# An antibody Fv against a mycobacterial OB domain

The binder covered a surface of loops and short strands on a transport-associated OB type 2 domain-containing protein from an unclassified Mycobacterium. The patch was rich in alanine, proline, glycine and threonine, with aspartates among them.

Target sequence: MVRPEAVTVTADPAGTAAVTSVSFLGAVSRVHIALPDGASVSAQMASSAARAFAPGDPVTVGIEPGGVLVTRP

Starting Fv: VH: EVQLQQSGPDLVKPGASVKISCKTSGYTFTFYTIHWVKQSHGKSLEWIGGIITRTGTTSYNQKFKDKATMTVDKSSSTGYMELRSLTSEDSAVYYCTRLIFAGDGIIKLDYWGQGTLVTVSS VL: DIQMTQTTSSLSASLGDRVTITCSASQGINNYLNWYQQKPDGTVKLLIYYSSRLQSGVPSRFSGSGSGTDYSLTISNLEPEDIATYYCQQYYDSPATFGGGTKLEIK

In silico complex, binder last:
């Protein structure tokens, strides 16, 4: 399981994943993403950065390189 | 009903530019992505690129990144694609189409414009 | 780029027939495949998405199947309005690419 802080999200009209919702948590927000195979992933970011995303947006998803997998539910 | 209405056919000279419009109706323009597709005579369909209408964020097929420029006008619910430095290789029918999230993480091109014929003549 | 191949470019069949149109990918595409119908007037409609899911408003005589590299569109009980060219399209990897099309004519 990949930690939300390690998940990167880029708006991409060619992306095969899509934003399903954005949860405001205060200074941070979670962008919830559906993958084409039915799996889900969440990306945690500053709430100011999360404003770039809305439900239905196509995206590409990545994992931060190096061993920085930080969990923060 | 959802409709994507494209501008009419264009006959243009080599080296010129053309701008194709795609006026949408029947849905909220900024909730969906517009994609553009080329169909050359006697050839298959080619994806040109897509634009997130809410933000203007674009992605282009590498083959077309120096040929096509996509923009939107939110106030008129209209997408545009400009083709520049036209040659005979650009003669084709061009389609706009709507990308939608189908649920279950599935993305599809559910509605298409009627196509715009561009003819580049010497 | 992933190549999509429809080896049959043209197909002739009778009203009421069942036909199958095939599409092969140059690598596995994990069911990230759509089927489109292009009528002679140029009108394009989505028929099948994610390999086998029927688009809303499309008659149930259309169905899709396949996995990995090999996919098919089946049309049962052909109707006159099924005269069209049928394209597969992968969206597994950018750029999205289309098959060359299969033109269906009804005798």
């Amino acid at each position: 399981m990949v930690r939300p802080e390690a998940v990167t999200v880029t708006a991409d009209p060619a992306g095969t994943a899509a934003v399903t919702s954005v949860s405001f948590l205060g200074a941070v927000s979670r962008v919830h993403i559906a993958l084409p195979d039915g799996a889900s992933v969440s990306a945690q970011m500053a709430s100011s950065a999360a404003r770039a995303f809305a439900p239905g947006d196509p995206v590409t998803v990545g994992i931060e390189p190096g061993g920085v997998l930080v969990t923060r539910p | 009903e959802v409709q994507l209405q494209q501008s009419g056919p264009d006959l243009v000279k080599p080296g010129a530019s053309v701008k194709i419009s795609c006026k949408t109706s029947g849905y909220t323009f900024t909730f969906y992505t517009i994609h553009w597709v080329k169909q050359s005579h006697g050839k298959s369909l080619e994806w040109i690129g897509g634009i997130i209408t809410r933000t203007g964020t674009t992605s282009y097929n590498q083959k077309f990144k120096d040929k096509a420029t996509m923009t939107v006008d939110k106030s008129s619910s209209t997408g545009y694609m400009e083709l520049r430095s036209l040659t005979s290789e650009d003669s084709a029918v061009y389609y706009c189409t709507r990308l939608i999230f189908a649920g279950d993480g599935i993305i599809k091109l559910d509605y298409w414009g009627q196509g715009t014929l561009v003819t580049v003549s010497s | 780029d992933i190549q999509m191949t429809q080896t049959t470019s043209s197909l002739s069949a009778s009203l009421g027939d069942r036909v199958t149109i095939t599409c092969s990918a140059s690598q596995g595409i994990n069911n990230y495949l759509n089927w489109y119908q292009q009528k002679p007037d140029g009108t394009v409609k989505l028929l099948i998405y994610y390999s086998s899911r029927l688009q809303s408003g499309v008659p149930s005589r259309f169905s899709g199947s396949g996995s990995g590299t090999d996919y098919s569109l089946t049309i049962s009980n052909l109707e006159p309005e099924d005269i069209a060219t049928y394209y597969c399209q992968q969206y597994y990897d950018s750029p999205a690419t289309f098959g060359g099309g299969t033109k269906l004519e009804i005798k």

All structures and binding changes described here were computational predictions, not experimental observations. HC and LC mark the binder's heavy and light chains, each numbered sequentially rather than by an antibody scheme. Every design was made from the best one so far, called the baseline.

## The loop around target Pro13 and its surroundings

The first design carried HC Leu99→Lys + LC Tyr91→Asn. The leucine, in CDR-H3, had only grazed target Pro13, as the tyrosine had target Thr16. Predicted affinity went up, and both mutations entered the baseline. HC Lys99 hydrogen-bonded to the backbone of target Pro13 and Gly15, while LC Asn91 stayed at the margin. Exposed loop carbonyls suit an ammonium group, which may explain the gain, although the mutations were not tested separately.

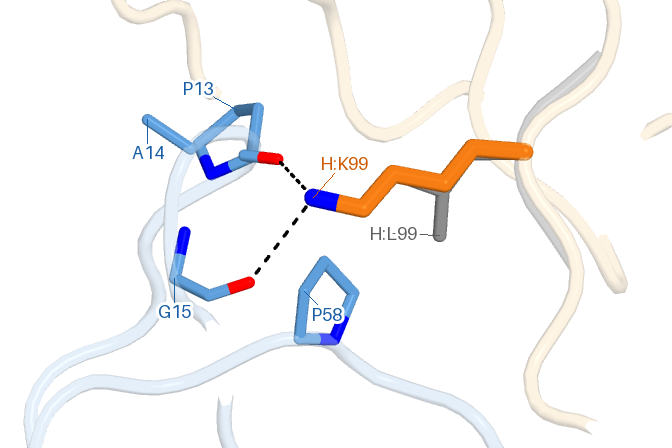
HC Leu99→Lys beside target Pro13, Ala14 and Gly15, with the old side chain gray, the new one orange and target residues blue. These views use one predicted model apiece and draw its polar contacts as dashes; some don't hold up in repeat predictions, and the text doesn't count them.

HC Arg54→Ile + HC Thr57→Leu altered CDR-H2. The arginine had formed a salt bridge with target Asp57, bonded to the backbone of target Ala52 and rested against target Ala54; the threonine had brushed target Ala11 and Pro13. When the pair was introduced, predicted binding was greatly weakened. The binder could not be placed reliably. Loss of the arginine's polar contacts was a plausible cause.

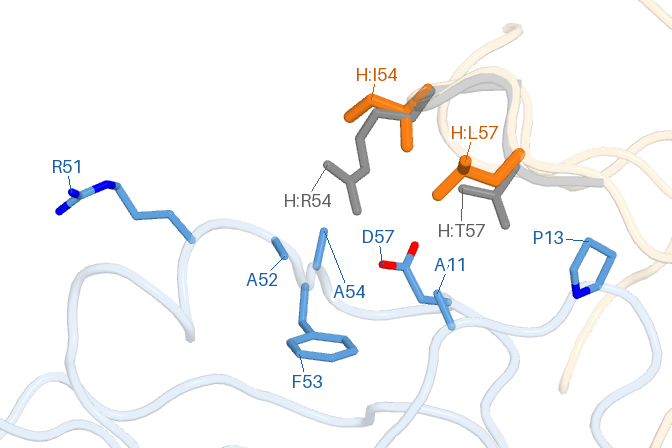
HC Arg54→Ile + HC Thr57→Leu, laid onto the baseline pose, near target Ala11, Pro13, Ala52 and Asp57.

LC Tyr92→Gly removed a CDR-L3 ring that had scarcely reached target Thr16. It kept computed affinity near baseline and was not retained. Glycine made the same faint contact, suggesting that the ring contributed little.

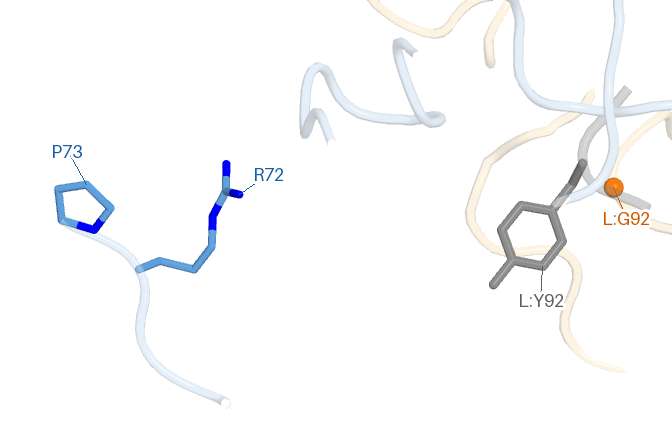
LC Tyr92→Gly with target Arg72 and Pro73.

HC Ser59→Tyr + LC Tyr32→Met involved separate target loops. The serine had hydrogen-bonded to target Asp12 and lain against Pro13, while the tyrosine had leaned on target Pro36 and Asp37 and bonded to their backbone. With these mutations, the Fv was predicted to rank far below the baseline. No dependable pose emerged. Crowding at HC 59 or lost hydrogen bonding at LC 32 could each have contributed.

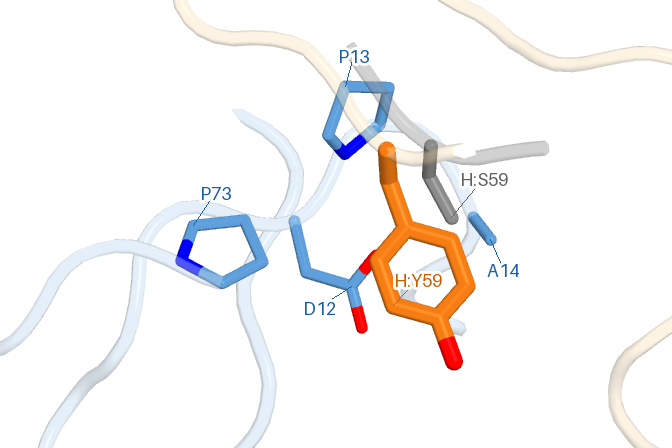
HC Ser59→Tyr beside target Asp12, Pro13 and Ala14.

HC Lys99→Val replaced the side chain that bonded to the backbone of target Pro13 and Gly15. The expected effect on affinity was strongly detrimental, and the binding mode became uncertain. Valine is short and its side chain cannot donate a hydrogen bond, so this single mutation supported the inference that lysine's reach and polar tip mattered.

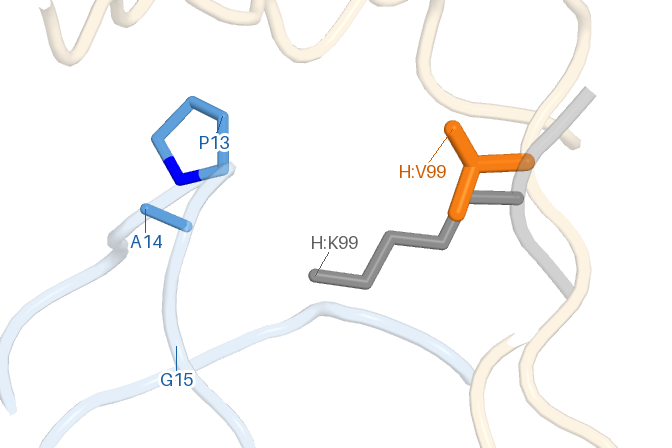
HC Lys99→Val beside target Pro13, Ala14 and Gly15.

## Target Asp57, the Pro36 loop and Asp12

HC Arg54→Leu changed only the residue that engaged target Ala52, Ala54 and Asp57. Predicted affinity went sharply down, with no trustworthy placement of the binder. Leucine offered hydrocarbon surface without charge or a side-chain donor, so packing alone probably could not replace the arginine.

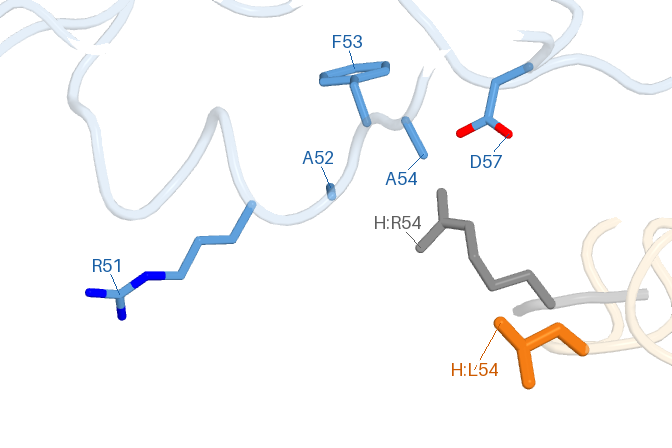
HC Arg54→Leu near target Ala52, Ala54 and Asp57.

In HC Gly105→Phe + LC Asn91→Gly, the original glycine had skimmed target Thr16, Ala34, Leu35 and Pro36, and the asparagine target Thr16. When these mutations were introduced, modelled binding was weakened. Neither new residue made more than glancing contact. HC Ile106 replaced HC Ile107 against target Thr16, and HC Phe101 left target Ala34, suggesting that CDR-H3 had rearranged without finding the new ring a seat.

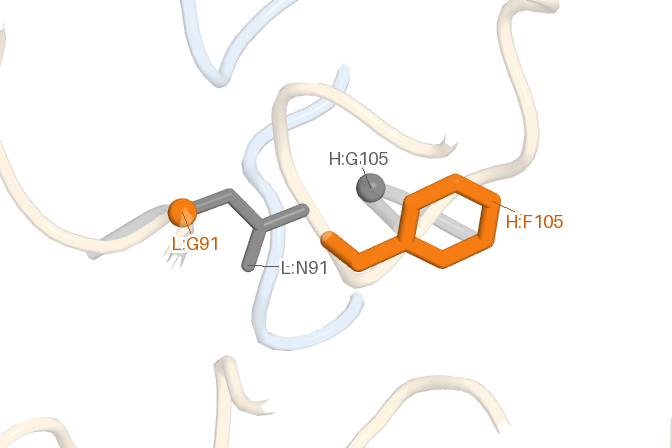
HC Gly105→Phe + LC Asn91→Gly, with the old binder laid onto the new pose and no target residue near enough to draw.

HC Gly105→Arg + LC Tyr32→Asn replaced the same loosely engaged glycine and the tyrosine that held target Pro36 and Asp37. The pair kept predicted affinity about at baseline and was not carried forward. HC Arg105 lay against target Ala34 and Gly38, bonding to the latter's backbone and to target Ser40. LC Asn32 kept a backbone bond to target Pro36, LC Asn30 gained bonds to the same loop, and HC Phe101 reached target Gly56. These additions may merely have offset the lost aromatic packing.

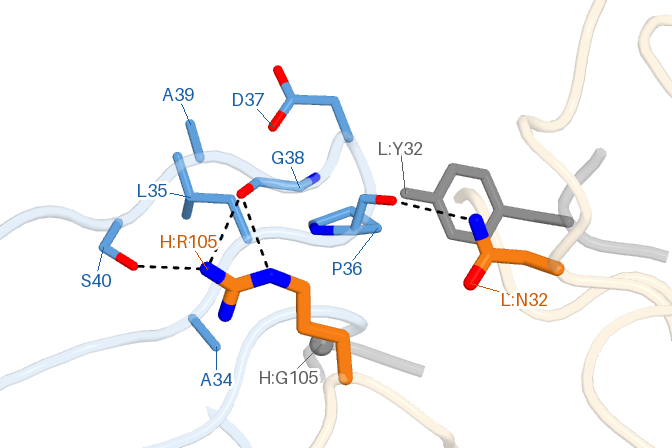
HC Gly105→Arg + LC Tyr32→Asn along target Ala34 to Ser40.

HC Ser59→Met removed the hydroxyl that bonded to target Asp12, beside Pro13. With it, the Fv was expected to rank below the baseline as a binder. Methionine touched both target residues but made no hydrogen bond, and HC Phe101 traded target Ala34 for Pro58. A small donor apparently suited the aspartate better than a longer nonpolar chain did.

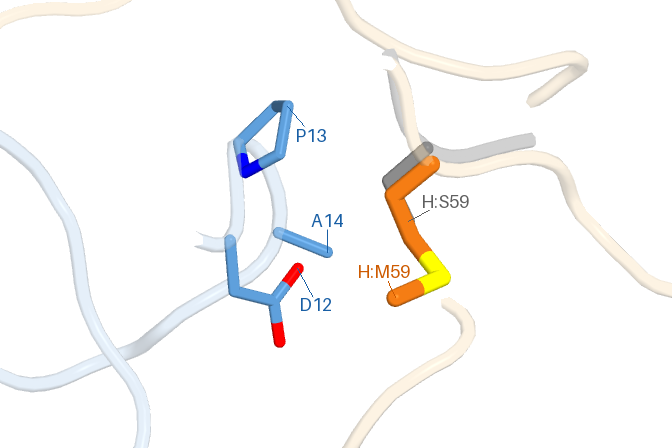
HC Ser59→Met beside target Asp12, Pro13 and Ala14.

## The strands at target Ala18 and Pro58

HC Arg54→His + HC Phe101→Leu changed the salt-bridge partner of target Asp57 and a ring that covered target Ala18, Thr20 and Ala34. The computed effect on affinity was severely detrimental. HC His54 touched target Ala54 and hydrogen-bonded to Asp57, but the salt bridge and backbone bond were gone. HC Leu101 met target Ala18 and Gly56, and HC Ile107 gained target Ala18 and Pro58. A shorter, mostly neutral histidine was probably a poor substitute for arginine, though the lost phenyl ring may also have counted.

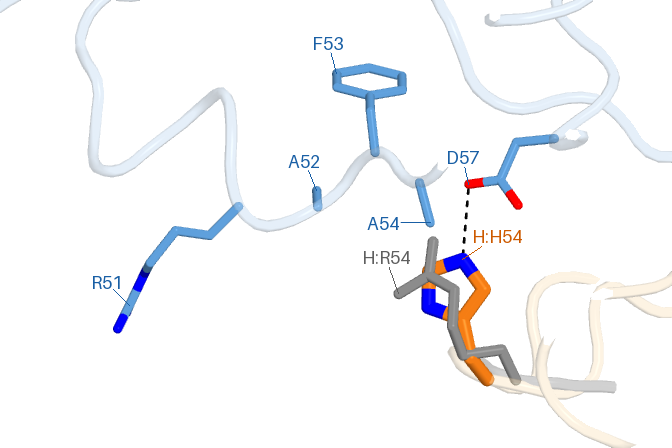
HC Arg54→His near target Ala52, Ala54 and Asp57.

HC Ile107→Phe enlarged a CDR-H3 residue that had rested on target Thr16. Predicted affinity went up, and this design became the baseline. The ring spread across target Thr16, Ala17, Ala18 and Pro58. Such small side chains leave a shallow surface, which a flat aromatic group likely covered better than branched isoleucine.

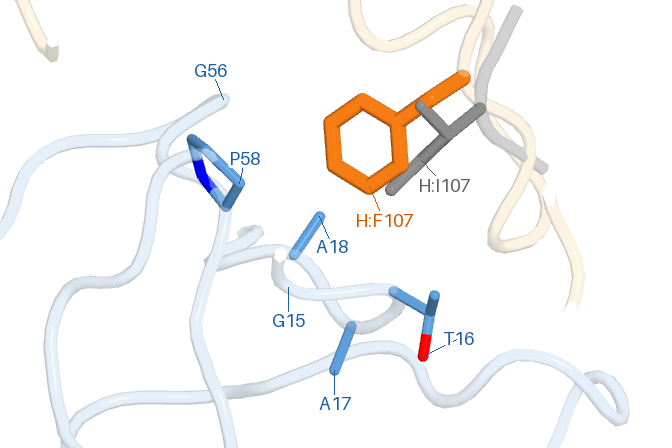
HC Ile107→Phe with target Thr16, Ala17, Ala18 and Pro58.

Next came HC Thr33→Asp + HC Lys99→Arg. The threonine had lain against target Pro58, and the lysine in this baseline bonded to the backbone of target Pro13. When both were replaced, predicted binding was weakened. HC Asp33 still met target Pro58 and HC Arg99 bonded to the backbone of target Pro13 and Gly15, while HC Ile52 lost target Ala11. The contacts explained little; burying a carboxylate against proline or accommodating the broader arginine may have been costly.

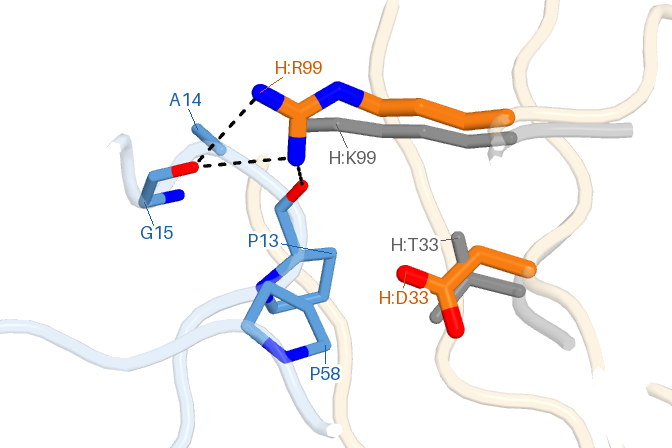
HC Thr33→Asp + HC Lys99→Arg near target Pro13, Gly15 and Pro58.

HC Phe101→Ser removed the ring that now sat on target Ala18. It lowered computed affinity relative to the baseline. Serine only grazed target Ala18 and Gly56, and HC Arg54 lost its packing against target Ala54. The strand seemed to need a larger hydrophobic partner.

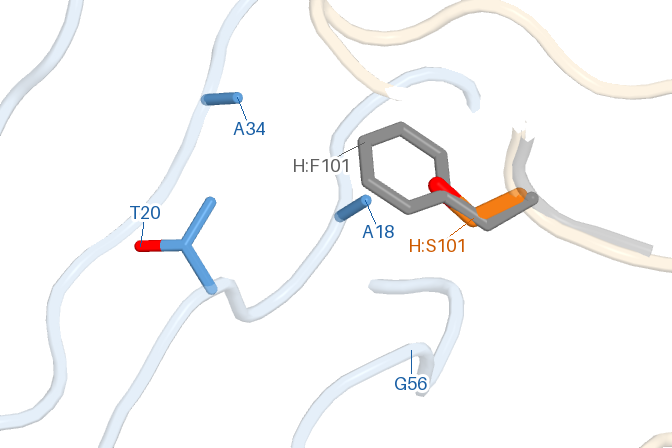
HC Phe101→Ser with target Ala18, Thr20, Ala34 and Gly56.

## The proline loops and the rim

In HC Gly50→Ala + LC Tyr32→Gly, the original glycine had just reached target Pro13, and the tyrosine had covered target Pro36. With this pair, the Fv was predicted to rank below the baseline. HC Ala50 pressed against target Pro13, but LC Gly32 had no lasting contact. HC His35, Ile52 and Arg54 also lost packing against target Pro13, Ala11 and Ala54, respectively. Either the missing ring or a crowding methyl group could have been responsible.

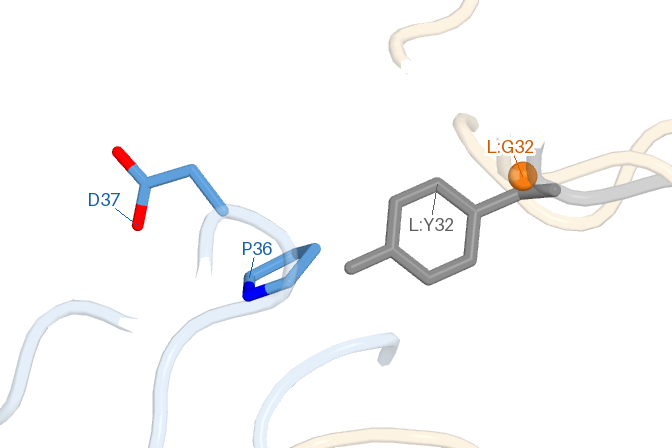
LC Tyr32→Gly beside target Pro36 and Asp37.

HC Gly103→Leu + LC Asp93→Asn changed residues that had no persistent contact with the target. The predicted effect on affinity was beneficial, and both mutations joined the baseline. Neither new side chain engaged the target steadily, so contacts did not explain the gain. A stiffer CDR-H3 or less negative charge near the target's aspartates remained conjectures.

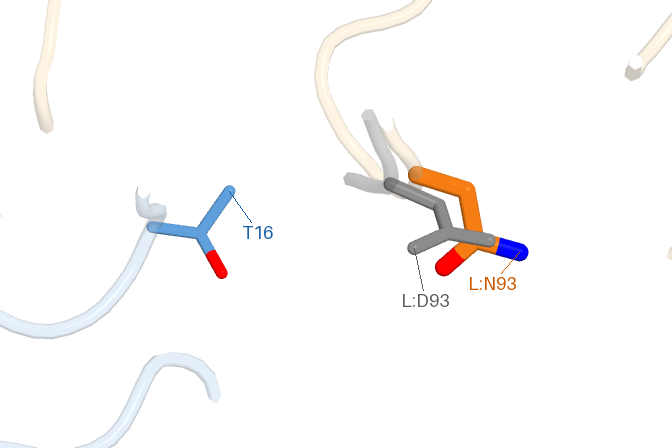
LC Asp93→Asn with target Thr16.

HC Phe31→Tyr + HC Phe101→Ser altered one ring that had no stable target contact and another that rested on target Ala18. Predicted affinity went down. The pose shifted, and neither new residue held the target. This agreed with the result for HC Ser101 alone, though the tyrosine's share was unknown.

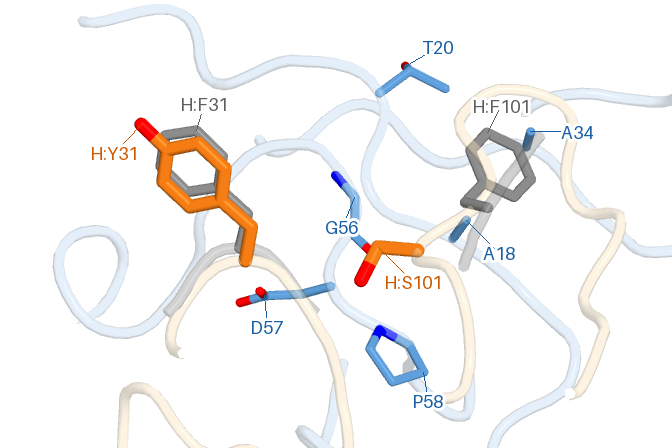
HC Phe31→Tyr + HC Phe101→Ser with target Ala18, Thr20, Ala34 and Pro58.

## The interface as a whole

The best design carried HC Leu99→Lys + HC Gly103→Leu + HC Ile107→Phe + LC Tyr91→Asn + LC Asp93→Asn. It was predicted to bind far better than the starting Fv, and its interface was modelled with moderate confidence.

Final Fv: VH: EVQLQQSGPDLVKPGASVKISCKTSGYTFTFYTIHWVKQSHGKSLEWIGGIITRTGTTSYNQKFKDKATMTVDKSSSTGYMELRSLTSEDSAVYYCTRKIFALDGIFKLDYWGQGTLVTVSS VL: DIQMTQTTSSLSASLGDRVTITCSASQGINNYLNWYQQKPDGTVKLLIYYSSRLQSGVPSRFSGSGSGTDYSLTISNLEPEDIATYYCQQNYNSPATFGGGTKLEIK

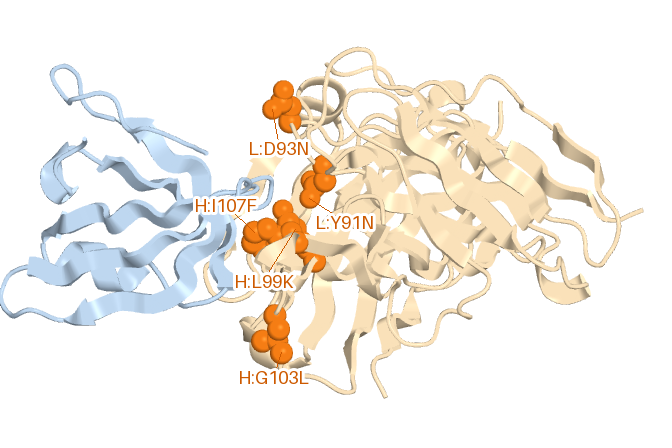
The whole final complex, with the target pale blue, the binder pale orange and side chains that differ from the start as orange spheres.

The predictions favored hydrogen-bond donors matched to the target's backbone and aspartates: lysine at HC 99 for target Pro13 and Gly15, arginine at HC 54 for target Ala52 and Asp57, and a small serine at HC 59 for target Asp12. HC His35, Trp47 and Ile52 also lined the Pro13 loop but were never varied. Over the strands at target Ala18 and Pro58, the predictions favored phenylalanine at HC 101 and HC 107. Tyrosine at LC 32 covered target Pro36, although its contribution was never isolated.

They disfavored nonpolar replacements for the donors at HC 54, 59 and 99, and a small polar residue at HC 101. Added contacts did not by themselves raise predicted affinity; the favored design extended its aromatic packing while keeping those polar anchors in place.